Changing a minibinder against a lipocalin-like protein

The target is a lipocalin-like domain-containing protein from Phycisphaerae, or possibly one domain of it.

Target sequence: MLRLRSTVALGLLLALPACTTSFRTSDLDGTWIGRDHTINSRGQSVTSKEIVLQVDDNGLINGTTTWALIDGAGGNDGDAPVAGDTEDIIGVFDATSGEFYLVETEERGFWRGRMLSRDRIQAFLVQSGDKPVAAVVRLQRRTD

Starting binder: SDDAARKMRNEEISAMLEDLIEEAKSDNQRQLLKRLLEEFLKNIDDDKVADKVRRIAALAAEFIEEEERER

The predicted pose of the binder on its target:
Amino acid sequence: MLRLRSTVALGLLLALPACTTSFRTSDLDGTWIGRDHTINSRGQSVTSKEIVLQVDDNGLINGTTTWALIDGAGGNDGDAPVAGDTEDIIGVFDATSGEFYLVETEERGFWRGRMLSRDRIQAFLVQSGDKPVAAVVRLQRRTD
Amino acid sequence: SDDAARKMRNEEISAMLEDLIEEAKSDNQRQLLKRLLEEFLKNIDDDKVADKVRRIAALAAEFIEEEERER
Repeated sequence: MLRLRSTVALGLLLALPACTTSFRTSDLDGTWIGRDHTINSRGQSVTSKEIVLQVDDNGLINGTTTWALIDGAGGNDGDAPVAGDTEDIIGVFDATSGEFYLVETEERGFWRGRMLSRDRIQAFLVQSGDKPVAAVVRLQRRTD
Repeated sequence: SDDAARKMRNEEISAMLEDLIEEAKSDNQRQLLKRLLEEFLKNIDDDKVADKVRRIAALAAEFIEEEERER
């Protein structure tokens, strides 16, 4: 009476749920570049953006963001509009979800993003206060 | 020495910005780039300002070149 050997199919089903993470913490490390539309209190701009991220084994991030005006209103930085800027950032990355958050260390801007693949990320950039900014940012990994 | 290297860097940055100003497609963009150049020149001995301005100028130029290459 050893004909109840249907347990093999059950073993295969139990293996699938264990491999759901598609990213490692190092997958967000690197340089990311793209172009987007940005809106601020001056109006609309087309900007290029570069984000340089250094991500450690605990998912902690140090880096910089740089943007440069391609067309439009330009940035707001005090008394006059500006054509670009660089900001230092810190942040966190959760490799299980692929989500990350960045905060600018000298402005009130933050980024909420996610990895779309190993080579593409998407984020919302928002900054409140007297220099409001909003953008949807899509960036690709820069290979050197 | 360091002064000679800084001078060469500054000439390179000024040349990049002048090229971007010449290629600007709108009066607003041109005016903003001219302001960036003026701020750079006012702070020409500040290595942090120079590095920031270089990164901004390089990023702007790189996107123009990438678009032309991918057409």

Every structure and every effect on binding described here is a computer prediction, with nothing measured.

Design 1. L33I + R55E on the binder: predicted binding goes down from the starting design, and no reliable pose emerges. Binder Arg55, on helix 3, had a salt bridge to target Glu50 and a hydrogen bond to Thr64, while Leu33 on helix 2 only grazed target Ala83. A glutamate facing Glu50 is the likelier problem, though the changes are not separated. The start remains the working design.

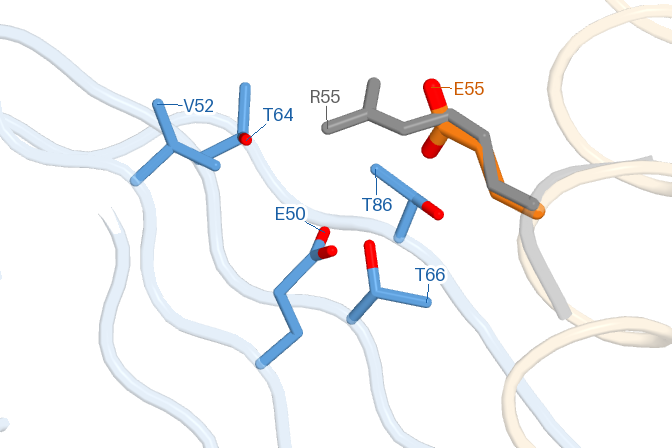
R55E laid onto the earlier pose near target Glu50 and Thr64, with the old side chain gray, the new one orange and target residues blue. Each close-up shows one of several predicted models, with close polar atoms joined by dashes; a bond that most other predictions lack is treated as absent in the text.

Design 2. The E11A + F63Y variant is predicted to engage the target more strongly than the working design does. Binder position 11, on helix 1, makes no lasting contact either way. Tyr63 on helix 3 lies against target Arg35 and Ile70 just as phenylalanine did, and binder Arg55 loses its salt bridge to Glu50. The contacts don't explain the gain, but both changes carry forward.

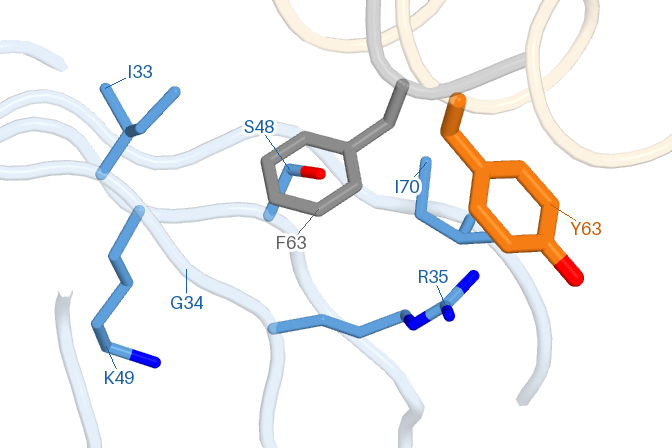
F63Y with target Ile33, Arg35 and Ile70.

Design 3. For R35H + K52R + L59K, the predicted effect is strongly unfavorable, with no dependable pose. Binder Leu59 sat against target Ser48 to Glu50 and Thr66 to Ala68, and burying a lysine's charge there is probably costly. The other changes may contribute: binder Lys52 paired with target Asp85 and touched Thr86, and binder Arg35 leaned on Pro81 and hydrogen-bonded to its backbone. None is kept.

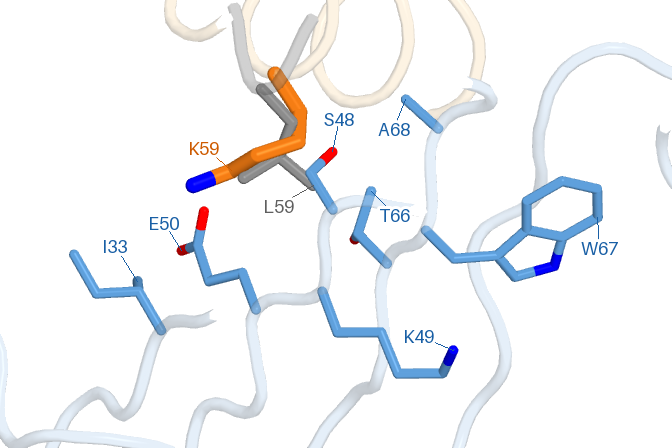
L59K among target Ser48, Lys49, Glu50, Thr66, Trp67 and Ala68.

Design 4. K34E on the binder leaves predicted binding flat. Neither side chain at this helix 2 position keeps contact with the target, which is presumably why a full charge reversal is tolerated. The working design stays as it is.

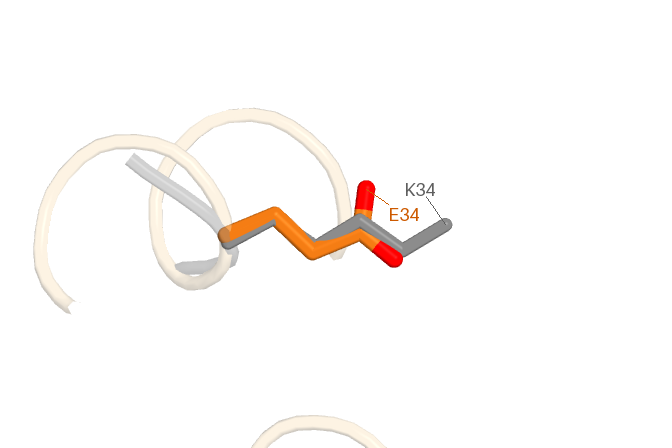
K34E, with no target residue near enough to draw.

Design 5. The A60F variant is expected to engage the target less strongly than the working design. Binder Ala60, on helix 3, only brushed target Ala68, Leu69 and Ile70. A ring could in principle fill out that nonpolar contact, but the model cannot place this variant reliably. The extra bulk may not be accommodated in this background, and alanine stays.

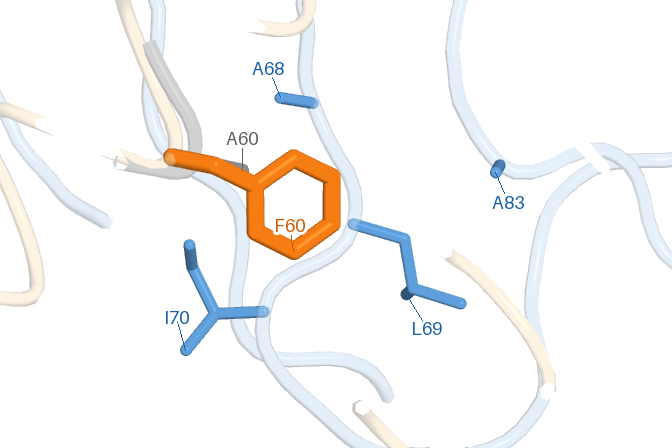
A60F beside target Ala68, Leu69, Ile70 and Ala83.

Design 6. R35S + E62D comes out neutral for predicted binding. Binder Ser35 gives up the arginine's contacts with target Pro81, and the shorter Asp62 no longer holds the salt bridge to target Arg142. Losing both at no evident cost suggests that they are secondary contacts. The pair is not adopted.

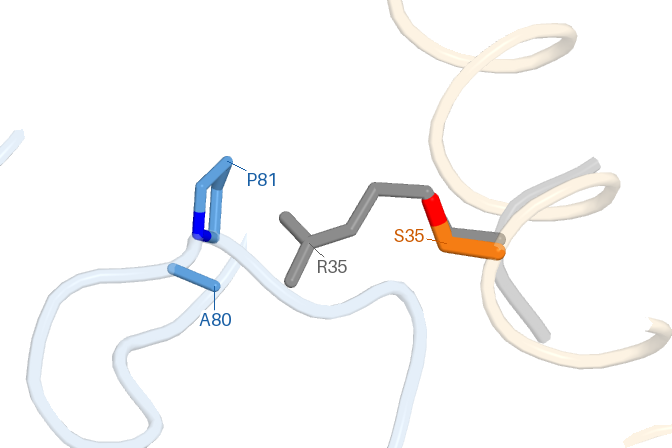
R35S near target Ala80 and Pro81.

Design 7. With S14E on the binder, computed binding is level with the working design. This helix 1 position has no stable contact as serine or glutamate. Binder Lys52 stops resting on target Thr86, with no apparent consequence, and Ser14 stays.

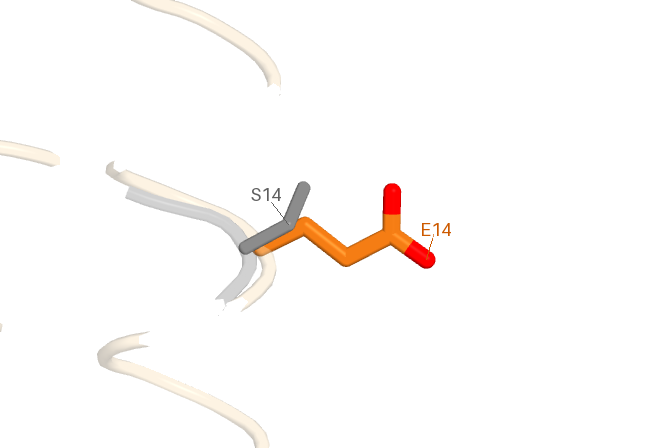
S14E, with no target residue within drawing range.

Design 8. The R55H + I56M + Y63I variant is predicted to engage the target far less strongly, and has no trustworthy pose. All these positions on helix 3 were in contact: Arg55 with target Thr64, Ile56 with Ala68, Gly84 and Asp85, and Tyr63 with Arg35 and Ile70. Shorter reach, altered shape and a lost ring could each matter, so the set is dropped without a single culprit.

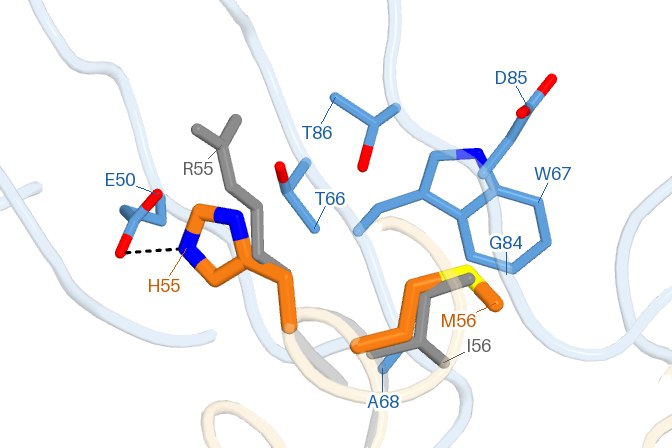
I56M and R55H with target Glu50, Thr66, Ala68, Gly84 and Asp85.

Design 9. I56Y alone is strongly unfavorable for predicted binding, and no convincing pose is found. Binder Ile56 fitted against target Ala68, Gly84 and Asp85. Alanine and glycine let a partner approach the backbone closely, which probably suits a compact aliphatic side chain and leaves little room for tyrosine. Isoleucine is retained.

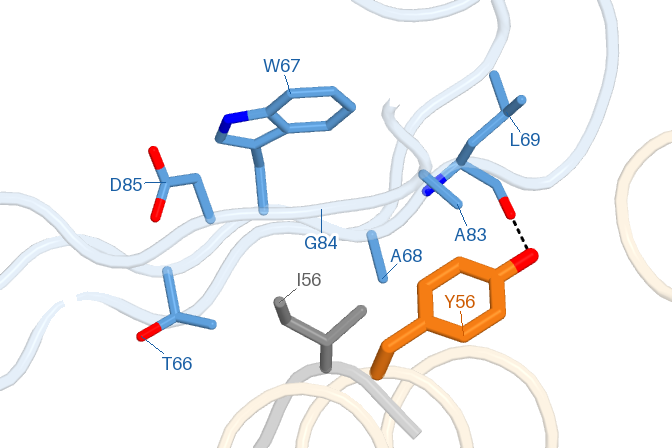
I56Y facing target Ala68, Ala83, Gly84 and Asp85.

Design 10. R35S + K48R on the binder: predicted binding is about the same. Ser35 again lets go of target Pro81, and position 48 on helix 3 makes no persistent contact as lysine or arginine. This supports the idea that binder Arg35 is dispensable. Neither change is taken up.

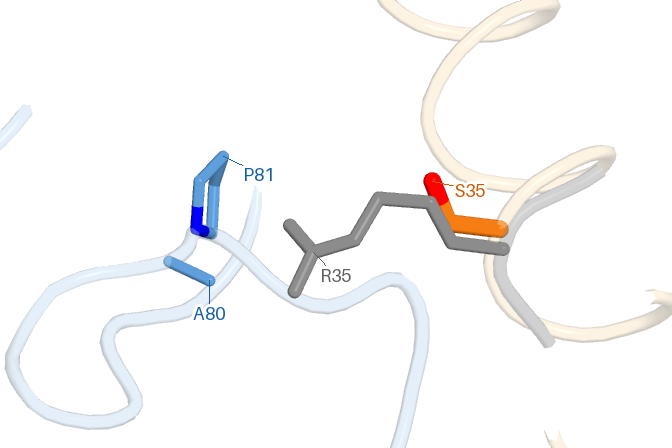
R35S alongside target Ala80 and Pro81.

Design 11. The A58R variant is expected to engage the target about as strongly as the working design. Although binder position 58 is next to Leu59 on helix 3, neither alanine nor the much longer arginine settles against the target in this model. The working design keeps Ala58.

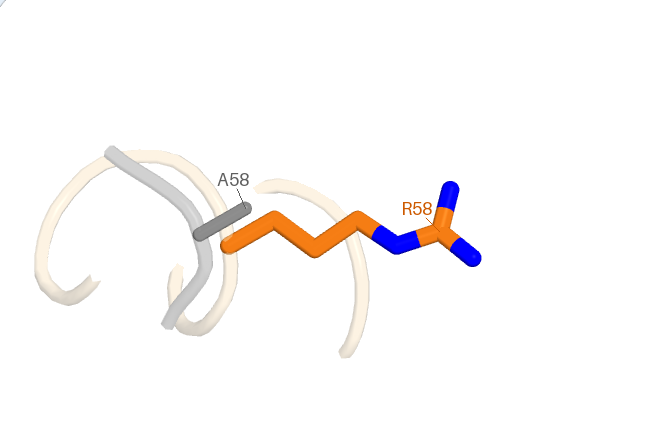
A58R, with no target residue close enough to show.

Design 12. The predicted effect of L59T + E62F is unfavorable, and the pose becomes uncertain. Threonine is smaller and more polar than binder Leu59, so it probably covers the strands around target Lys49 and Trp67 poorly. Phe62 cannot form the salt bridge to target Arg142, but design 6 lost that harmlessly. Suspicion falls on position 59, although the ring may also interfere. Both changes are discarded.

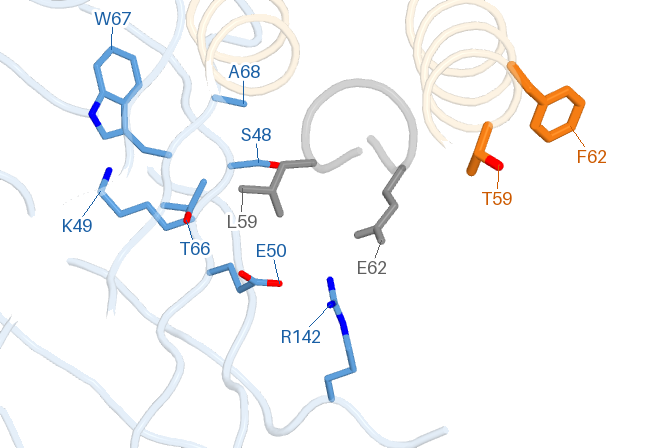
L59T and E62F laid onto the earlier pose, with target Lys49, Thr66, Trp67 and Arg142.

Design 13. N28Q + K48R + A60F on the binder sends predicted binding sharply up. Phe60 now nestles against target Ala68, Leu69, Ile70 and Ala83, and Arg48 forms a salt bridge with target Asp88. On helix 2, Gln28 keeps the asparagine's hydrogen bond to the target Gly72 backbone but drops the one to Ala73. Elsewhere, binder Leu32 reaches Leu69, Leu36 reaches Ala83 and Arg55 regains Glu50, while binder Arg35 stops resting on Pro81. Since A60F alone scored worse and K48R showed no benefit alongside R35S, the combination may allow a seating that makes room for the ring. No single change can take the credit, and all three enter the working design.

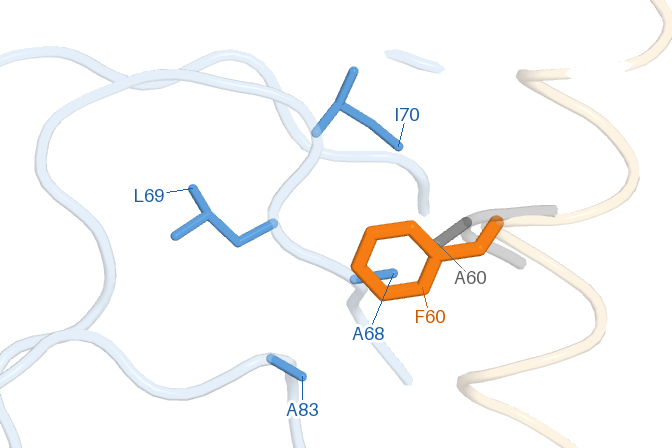
A60F with target Ala68, Leu69, Ile70 and Ala83.

Design 14. The A58R variant of this new background is predicted to engage the target much more strongly. Where alanine had no lasting contact, binder Arg58 now lies against target Arg142, and binder Arg55 recovers its hydrogen bond to Thr64. Like charges usually repel, but arginines can stack, and nearby acids such as binder Glu62 may offset the charge. The contrast with design 11 suggests that the benefit depends on how the helix is seated. Arg58 is kept.

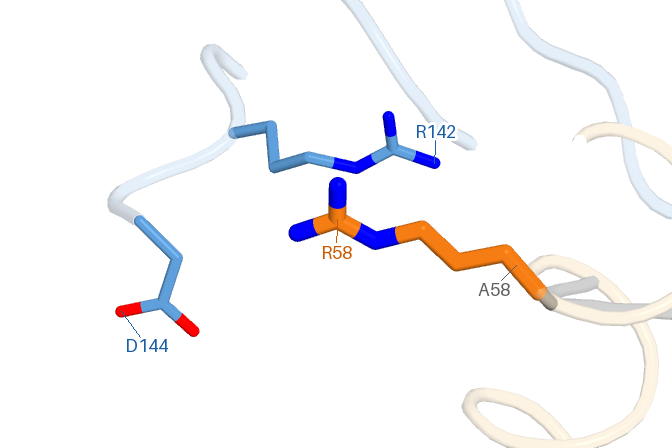
A58R near target Arg142 and Asp144.

Design 15. Q28Y + R35M + R55Y is very unfavorable for predicted binding and yields no reliable pose. Binder Gln28 and Arg35 had hydrogen bonds to the target backbone at Gly72 and Pro81. Binder Arg55 paired with target Glu50, bonded to Thr64 and lay along Thr66, a combination tyrosine is unlikely to reproduce. That is a plausible cause, though not an isolated one. The working design is unchanged.

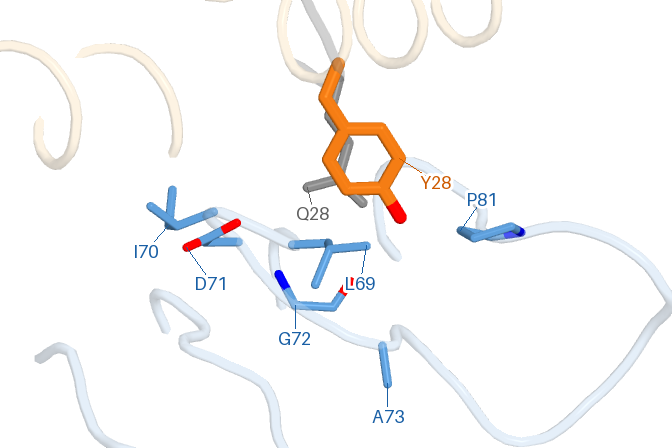
Q28Y laid onto the earlier pose near target Ile70, Asp71, Gly72 and Ala73.

Design 16. Q28Y + K52A + E66D on the binder: computed binding falls steeply. Tyr28 keeps the Gly72 backbone bond and adds contact with target Asp71, and Asp66 preserves the glutamate's salt bridge to target Arg35. However, Ala52 only skims Thr86 where lysine lay against Asp85 and Thr86, and binder Arg55 loses its bond to Thr64. Weaker support at that end of helix 3 may be responsible, but Tyr28 and Asp66 are not cleared. None carries forward.

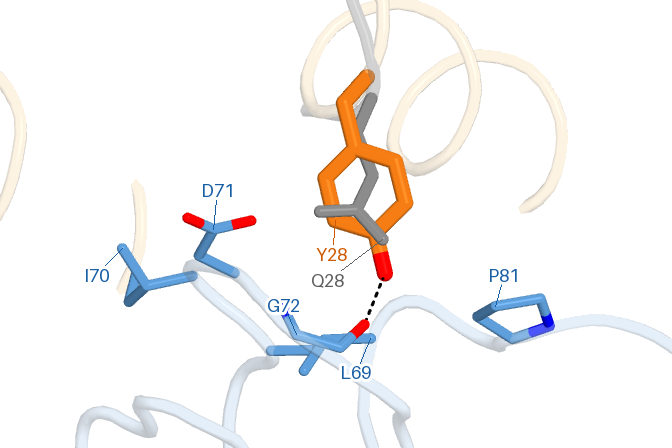
Q28Y with target Leu69, Ile70, Asp71 and Gly72.

Design 17. The F60D + E66D variant is predicted to engage the target far less strongly, with no credible pose. Aspartate replaces the binder's ring with a charge against nonpolar target Ala68, Leu69, Ile70 and Ala83. That is the likelier cause, since Asp66 could still pair with target Arg35 in design 16, though both variants carrying it fare poorly. The pair is left out.

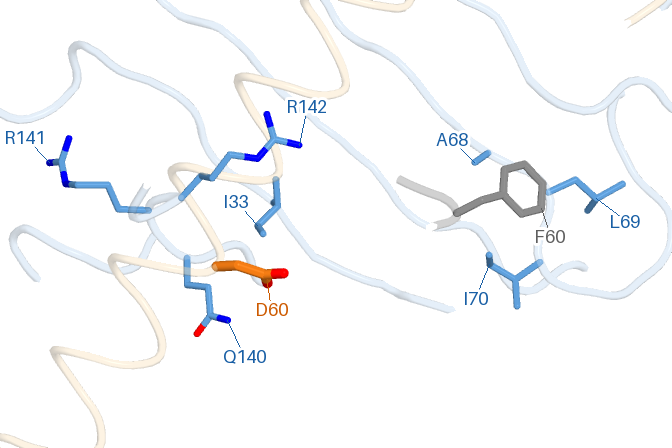
F60D laid onto the earlier pose beside target Ala68, Leu69 and Ile70.

The best overall is design 14, which carries E11A + N28Q + K48R + A58R + A60F + F63Y. It has a confidently modelled interface and is predicted to bind far better than the start.

Final binder: SDDAARKMRNAEISAMLEDLIEEAKSDQQRQLLKRLLEEFLKNIDDDRVADKVRRIARLFAEYIEEEERER

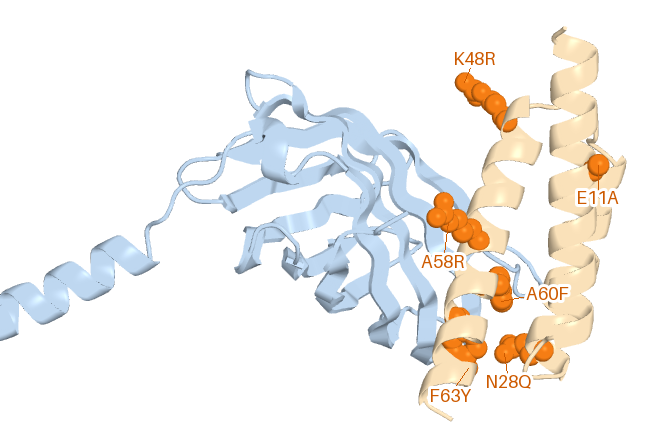
The final complex, with the target pale blue, the binder pale orange and side chains that differ from the start as orange spheres.

For this target, the predictions favor a nonpolar face on binder helix 3 laid across the strands. That means compact isoleucine at 56 against target Gly84, leucine at 59 against Ser48 to Glu50 and Thr66 to Ala68, and an aromatic at 63 against Arg35 and Ile70. Phenylalanine at 60 is favored only in company, having arrived with Gln28 and Arg48. Helix 2 adds Leu32 and Leu36 around target Ala83, while Gln28 and Gln29 hydrogen-bond to the backbone at Gly72 and Ile70.

Around that core, the models favor long basic side chains on the binder: Arg55 toward target Glu50 and Thr64, Lys52 over Asp85 and Thr86, and, in the final background, Arg58 against Arg142. Binder Glu66 pairs with target Arg35. The contacts of binder Arg35 and Glu62 look optional, and positions 14 and 34 tolerate glutamate.

The clearest thing to avoid is tyrosine's bulk at binder position 56. Charged or small polar residues at 59, an acid at 60, replacing Arg55 and trimming Lys52 also look risky, though each was tried only with other changes. A change that seems neutral or harmful is worth another look once the surrounding interface has shifted.